Refining a nanobody against a Flavobacterium sorting-domain protein

The starting design is a nanobody modelled against the secretion system C-terminal sorting domain-containing protein of Flavobacterium aurantiibacter, whose sequence here may be a single domain. All the structures and outcomes below are computed predictions, untested by experiment.

Target: MRFQAENLSTTEVFSNESVLVKKSENLLKVQSELHEITTVEIFDIQGRLIDKKRGLNAREVTFSLSNITQVLLVKVTSNTGATATKKMIW

Starting nanobody: QVQLQESGGGLVQAGGSLRLSCTASGRTSSIDLNGWFRQAPGKEREFVATVVVDNGFTDYADSVKGRFTISRDNAKNTVYLQMNSLKPEDTAVYYCAALVIDYGRYGGFYYYWGQGTQVTVSS

Predicted complex (target, then binder):
Amino acid sequence: MRFQAENLSTTEVFSNESVLVKKSENLLKVQSELHEITTVEIFDIQGRLIDKKRGLNAREVTFSLSNITQVLLVKVTSNTGATATKKMIW
Amino acid sequence: QVQLQESGGGLVQAGGSLRLSCTASGRTSSIDLNGWFRQAPGKEREFVATVVVDNGFTDYADSVKGRFTISRDNAKNTVYLQMNSLKPEDTAVYYCAALVIDYGRYGGFYYYWGQGTQVTVSS
């Protein structure tokens, strides 16, 4: 007889593991595995807002950024209100 | 939750060198990045250098590339800025910074700053 525990926390959690941020040339792409994205905010290392998209309902969001090497801080907000935070080298 | 203390500033002639130090205390294992910023009188604070703690990646403002080097001693929770070939335009208060990333469900980015150390480069 096989018992399986209910795994509700992993299916409901919008987390760093469920969100992928990647660079393709001048494009920063944000992909969400579990939930729709409503807002993406991109900051520089000083905390200054570089770019923001809000009012979204999408699993993928793309930004065109200047090709200047820097550390980017990315905050992704889901349709549940939960956030995922990433740092990346641009 | 993170306290930062800079040291090593002072007066130096153009062409000279200085080494700044910044020691962190408190919840230092939470630090994701260290950085150096500077502010000259009448100007906004500007980025100088950063180091990413977990992989050692460094980046510099164009104005200091090749002259300044950031490094970190993880055992001492101390970050350094070696400043060589100093110029009068490098005169500023230099601030150490730490960035803590809260990776939780409602997380964010938290910045901690030292009180600054004066660097004055005479011509």

Residues are numbered sequentially along each chain, not by an antibody scheme. The nanobody sits across the target's strands and neighbouring loops. Its CDR3 follows the strand around target T83, hydrogen bonding through the backbone, while binder L99 and F109 lie against target L73. Binder L33, F47, T50 and Y111 gather around target I45, and binder F57 covers target T69, V71 and I89. Binder D32 and D54 form salt bridges with target K87. Each round swaps one or more nanobody residues and is compared with the best design so far.

The first round tries T50→D in CDR2, and predicted binding is much weaker. The threonine rests against target I45, whereas the variant cannot be placed on the target with confidence. A likely reason is that aspartate sheds water reluctantly, and an isoleucine offers its charge nothing in return. The starting design stays.

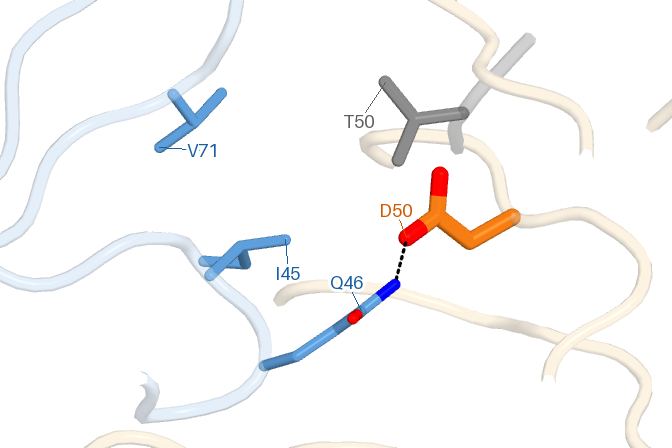
T50→D is shown near target I45, Q46 and V71, with the old side chain gray, the new one orange and target residues blue, as in all the close-ups. These views use one predicted model apiece and draw its polar contacts as dashes; only those that persist from model to model count as bonds in the text.

Round two combines F57→Y in CDR2 with G108→D and F109→W in CDR3, and predicted binding is stronger. The tyrosine keeps the phenylalanine's contacts. Where the glycine only grazed target T85, the aspartate forms a salt bridge with target K75. The tryptophan lies on target F43, L73 and T85, giving up V74. Binder G107 gains backbone hydrogen bonds to target T83 and T85, though some contacts elsewhere lapse. The charge pair, larger ring and backbone bonds could each help, but their shares cannot be separated. All three swaps carry forward.

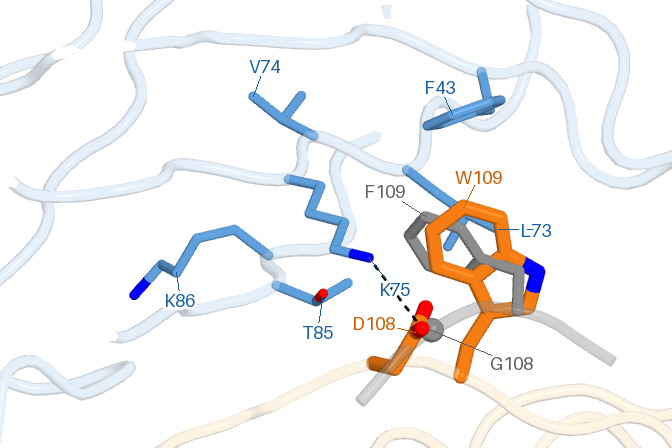
F109→W and G108→D are shown with target F43, L73, V74, K75, T85 and K86.

Round three makes V52→L in CDR2, which is predicted to be harmless but no improvement. The valine only brushes target V71 and K87, while the longer leucine settles against V71 and I89. Binder E44 also gains a salt bridge with target R48, but binder L33 leaves target V71 and Y57 leaves target T69. Gains and losses may simply cancel, and the valine stays.

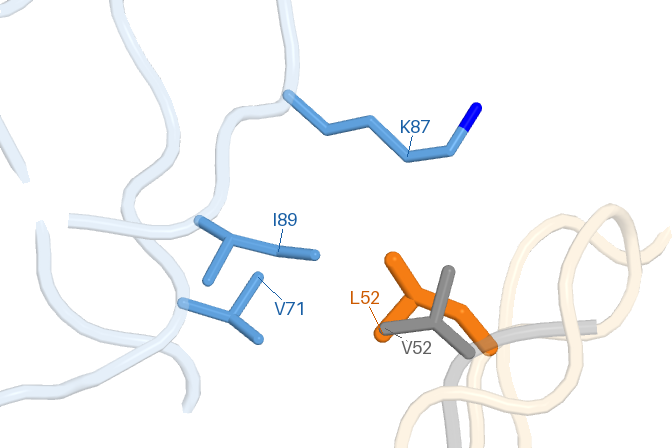
V52→L is shown with target V71, K87 and I89.

In round four, D54→Y in CDR2 comes with L99→W and W109→V in CDR3, a set predicted to be very harmful. No reliable binding arrangement emerges. The swaps remove an acid paired with target K87, enlarge a side chain already against target L73, and shrink the ring covering target F43, L73 and T85. Lost charge pairing, crowding or a cavity could each be responsible. None of the swaps is kept.

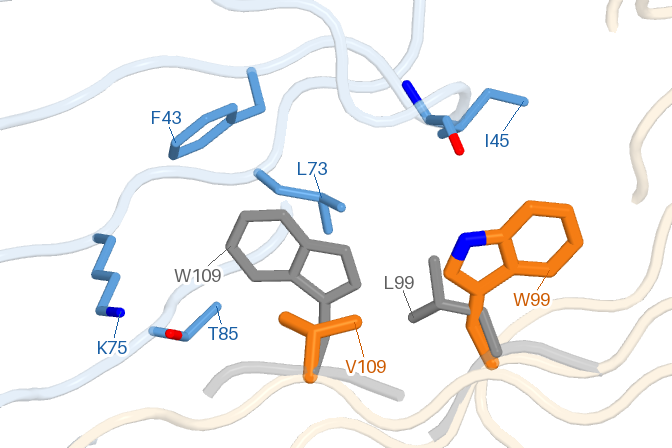
W109→V and L99→W are shown with target F43, I45, L73, K75 and T85, with the variant laid onto the earlier design's pose.

With N55→E in CDR2, round five makes predicted binding stronger. The asparagine hardly reaches target I89, but the longer glutamate lies against it. Binder V52 moves onto target K87, while D54 loses its salt bridge there. The glutamate forms no salt bridge itself, so its reach may matter more than its charge. E55 joins the best design so far.

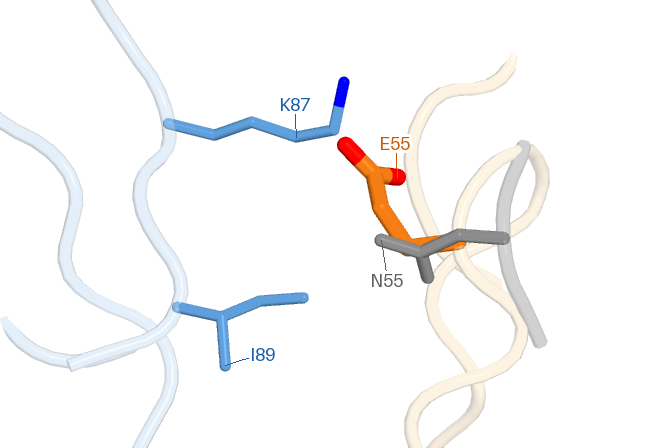
N55→E is shown with target K87 and I89.

Round six tests Y57→H, and predicted binding is weaker. The tyrosine spans target T69, V71 and I89, of which histidine retains only I89. Binder Y106 also loses target A82, although D54 regains its salt bridge. A smaller, more polar ring probably covers this largely nonpolar patch less well. The tyrosine remains.

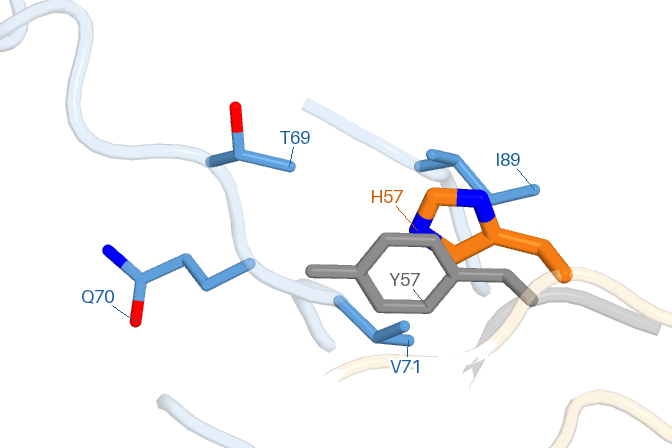
Y57→H is shown with target T69, Q70, V71 and I89.

The swap in round seven, D59→G in CDR2, is predicted to be very harmful. The aspartate only skims target T69, and glycine makes no lasting contact. Over in CDR3, Y106 loses target A82 and G107 loses a hydrogen bond to target T83, while Y111 gains one to target G47. The local contacts do not explain so large a drop, though glycine's flexibility might unsettle the binder. The swap is dropped.

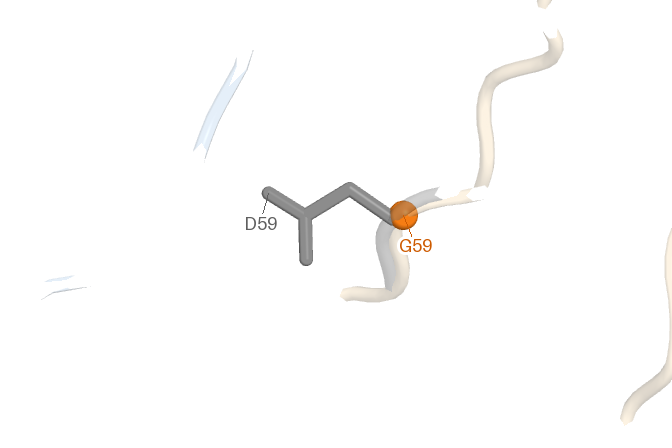
D59→G is shown with the old binder laid onto the new pose and no target residue close enough to draw.

Round eight brings D32→W in CDR1, and predicted binding is much weaker. The tryptophan touches target V71 and L73 as well as K87, but it cannot make the aspartate's salt bridge, and binder V52 loses its contact with K87. Extra nonpolar contact apparently does not make up for the lost charge pair, and the bulk may also intrude. D32 stays.

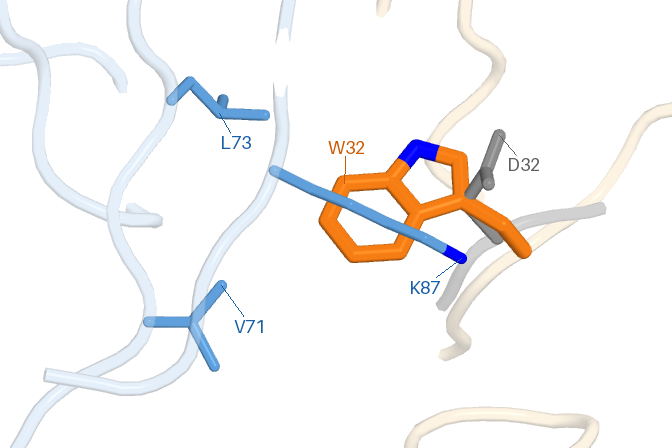
D32→W is shown with target V71, L73 and K87.

Round nine tries D59→I, which is predicted to be helpful. In place of the aspartate's glancing contact with target T69, isoleucine nestles against Q70 and V71. Binder L33 returns to target I45 and D54 to target K87, while T50 leaves I45 and Y57 leaves T69. Glycine also removed the charge and fared poorly, so the benefit probably comes from adding a nonpolar side chain that reaches the target. I59 is carried forward.

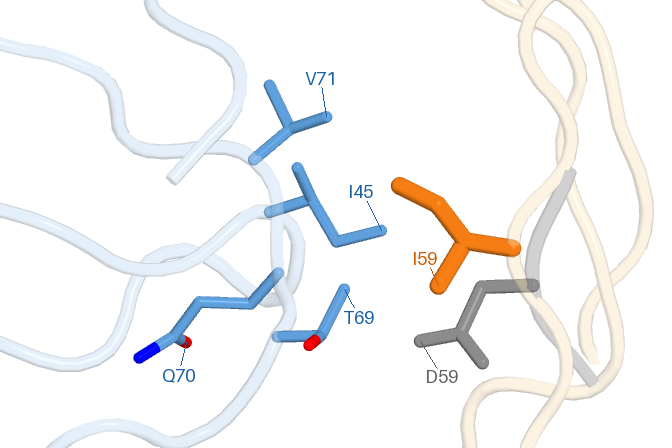
D59→I is shown with target I45, T69, Q70 and V71.

After G107→P in round ten, predicted binding is much weaker. This CDR3 glycine hydrogen bonds through its backbone to target T83 and T85. Proline lies against T83, A84 and T85 but makes none of those bonds, and binder R105 loses its backbone bond to T83 too. Proline has no amide hydrogen to donate and restricts the backbone's shape, which probably disrupts the pairing. The glycine is retained.

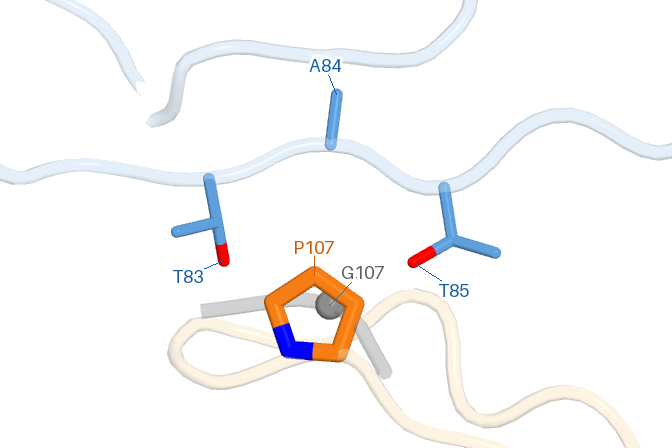
G107→P is shown with target T83, A84 and T85.

In round eleven, W109→Y is predicted to be harmful. The tryptophan now reaches target G47 along with F43, L73 and T85, and tyrosine keeps all but G47. The smaller ring may cover less, or its hydroxyl may suit these mostly nonpolar surroundings poorly. Tryptophan stays.

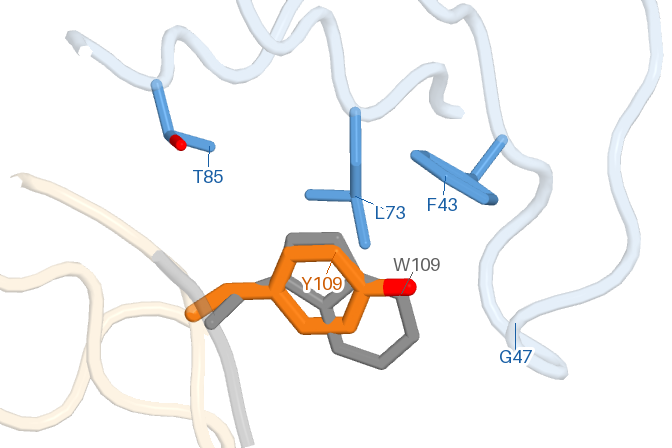
W109→Y is shown with target F43, G47, L73 and T85.

Round twelve groups R105→P, G107→S and W109→F in CDR3, and predicted binding is about the same. Proline preserves the backbone bond from position 105 to target T83, presumably through its carbonyl. Serine keeps the glycine's backbone bonds and adds contact with target A84 and hydrogen bonds to T85. Phenylalanine holds target F43, G47 and L73 but not T85. This hints that tyrosine's hydroxyl was the trouble in the previous round, although the swaps here could be offsetting one another. The best design so far is unchanged.

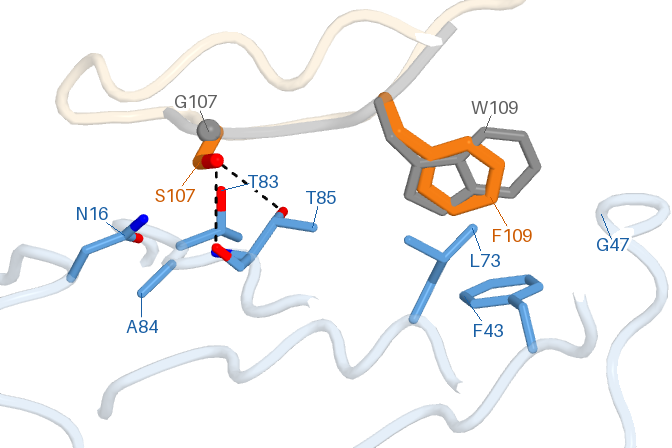
G107→S and W109→F are shown with target N16, F43, G47, L73, T83, A84 and T85.

Round thirteen makes D108→Y, and predicted binding is weaker. The salt bridge with target K75 disappears, and the tyrosine finds no stable partner. Binder L99 also loses target L73, Y106 loses A82, and G107 loses a bond to T83. The ring seems to disturb the loop while giving nothing back, so it is not kept.

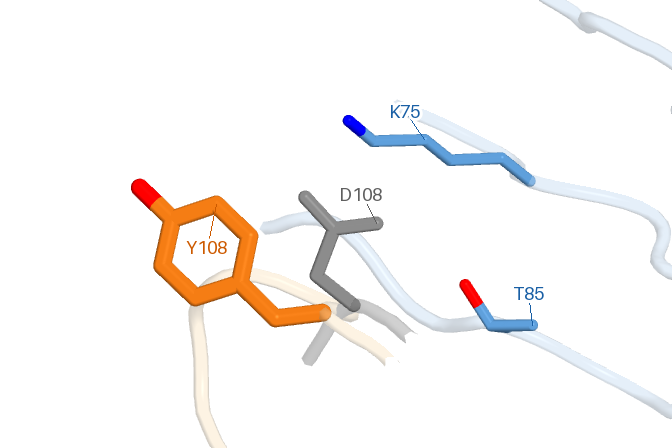
D108→Y is shown with target K75 and T85.

Round fourteen tries D108→H, which is predicted to be harmful as well. Histidine neither pairs with target K75 nor settles elsewhere, and binder Y106 and G107 suffer the same losses as before. The repeated pattern suggests that a ring is a poor substitute for the small acid. D108 remains.

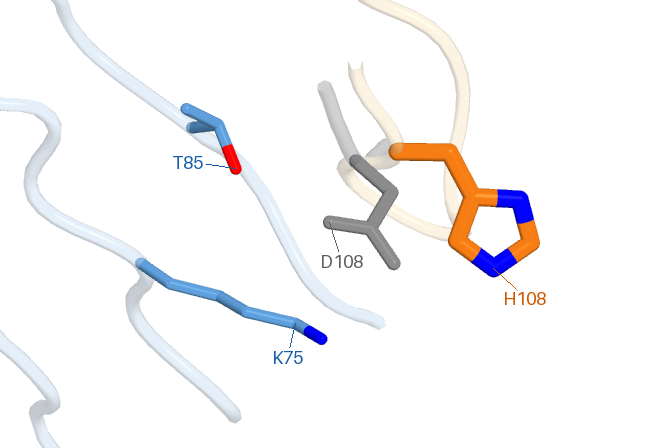
D108→H is shown with target K75 and T85.

In round fifteen, Y103→R in CDR3 makes predicted binding stronger. Both side chains lie against target N16, and the arginine also brings a positive charge close to target K87, which would normally be unfavourable. The contacts do not explain the gain. R103 enters the best design so far.

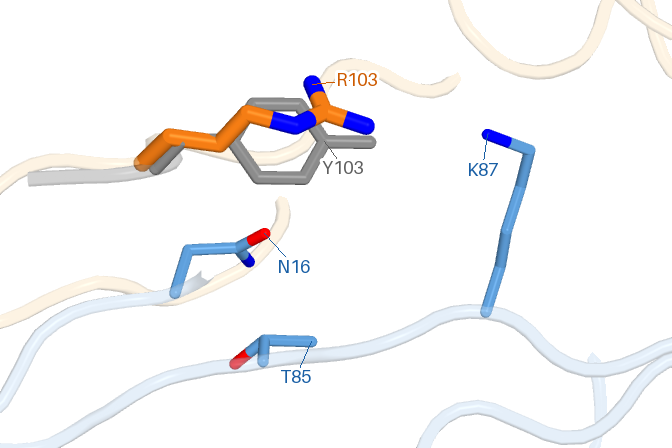
Y103→R is shown with target N16, T85 and K87.

Round sixteen combines Y57→F, R105→P and D108→G, which together are predicted to be harmless, with no gain. Phenylalanine adds target T69 to the tyrosine's contact with I89, and proline again keeps the backbone bond to target T83. Glycine gives up the K75 salt bridge but bonds through its backbone to target T85, while binder G107 loses some hydrogen bonds and D54 its salt bridge. The K75 pairing thus seems dispensable in this combination, so the rings at 108 may have suffered partly from their bulk. These swaps are not adopted.

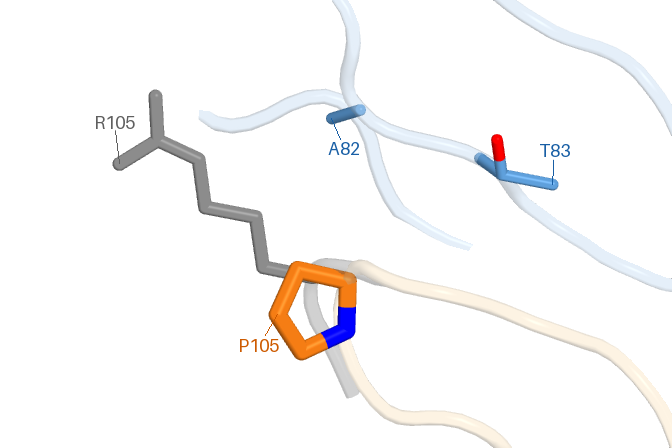
R105→P is shown with target A82 and T83.

The best design overall comes from round fifteen and carries N55→E, F57→Y, D59→I, Y103→R, G108→D and F109→W. Its predicted binding is much stronger than the starting design's, and its interface is modelled with confidence.

Final nanobody: QVQLQESGGGLVQAGGSLRLSCTASGRTSSIDLNGWFRQAPGKEREFVATVVVDEGYTIYADSVKGRFTISRDNAKNTVYLQMNSLKPEDTAVYYCAALVIDRGRYGDWYYYWGQGTQVTVSS

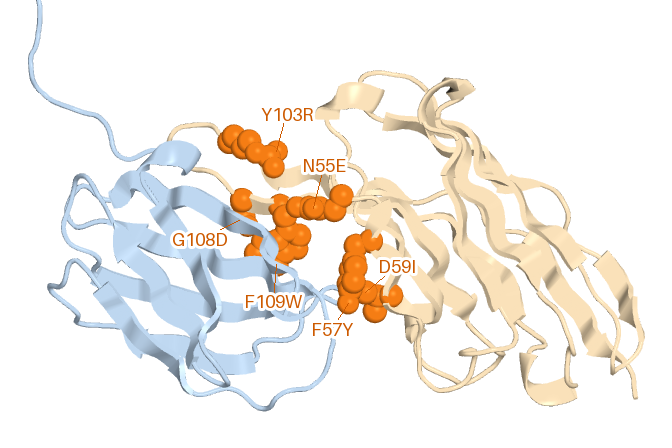
The whole final complex is shown with the target pale blue, the binder pale orange and the side chains that differ from the start as orange spheres.

For this target, the predictions favour a CDR3 whose backbone pairs with target T83 and T85. Binder position 107 suits glycine, or serine in the combination tried, but not proline, which appears tolerable at 105. Target K87 is best met by an acid at binder 32, with D54 a less constant partner. At 108, aspartate facing target K75 is preferred to a ring, although glycine can serve alongside other swaps.

The nonpolar surface calls for tryptophan or perhaps phenylalanine at binder 109, over target F43 and L73, with L99 alongside. It also favours tyrosine or phenylalanine at 57 near target I89, and isoleucine at 59 against target Q70 and V71. Glutamate at 55 and arginine at 103 are preferred too, the latter for unclear reasons. The predictions argue against aspartate at 50 beside target I45, histidine at 57, glycine at 59 and tyrosine at 109, and against trading the salt bridge at 32 for a bulky ring.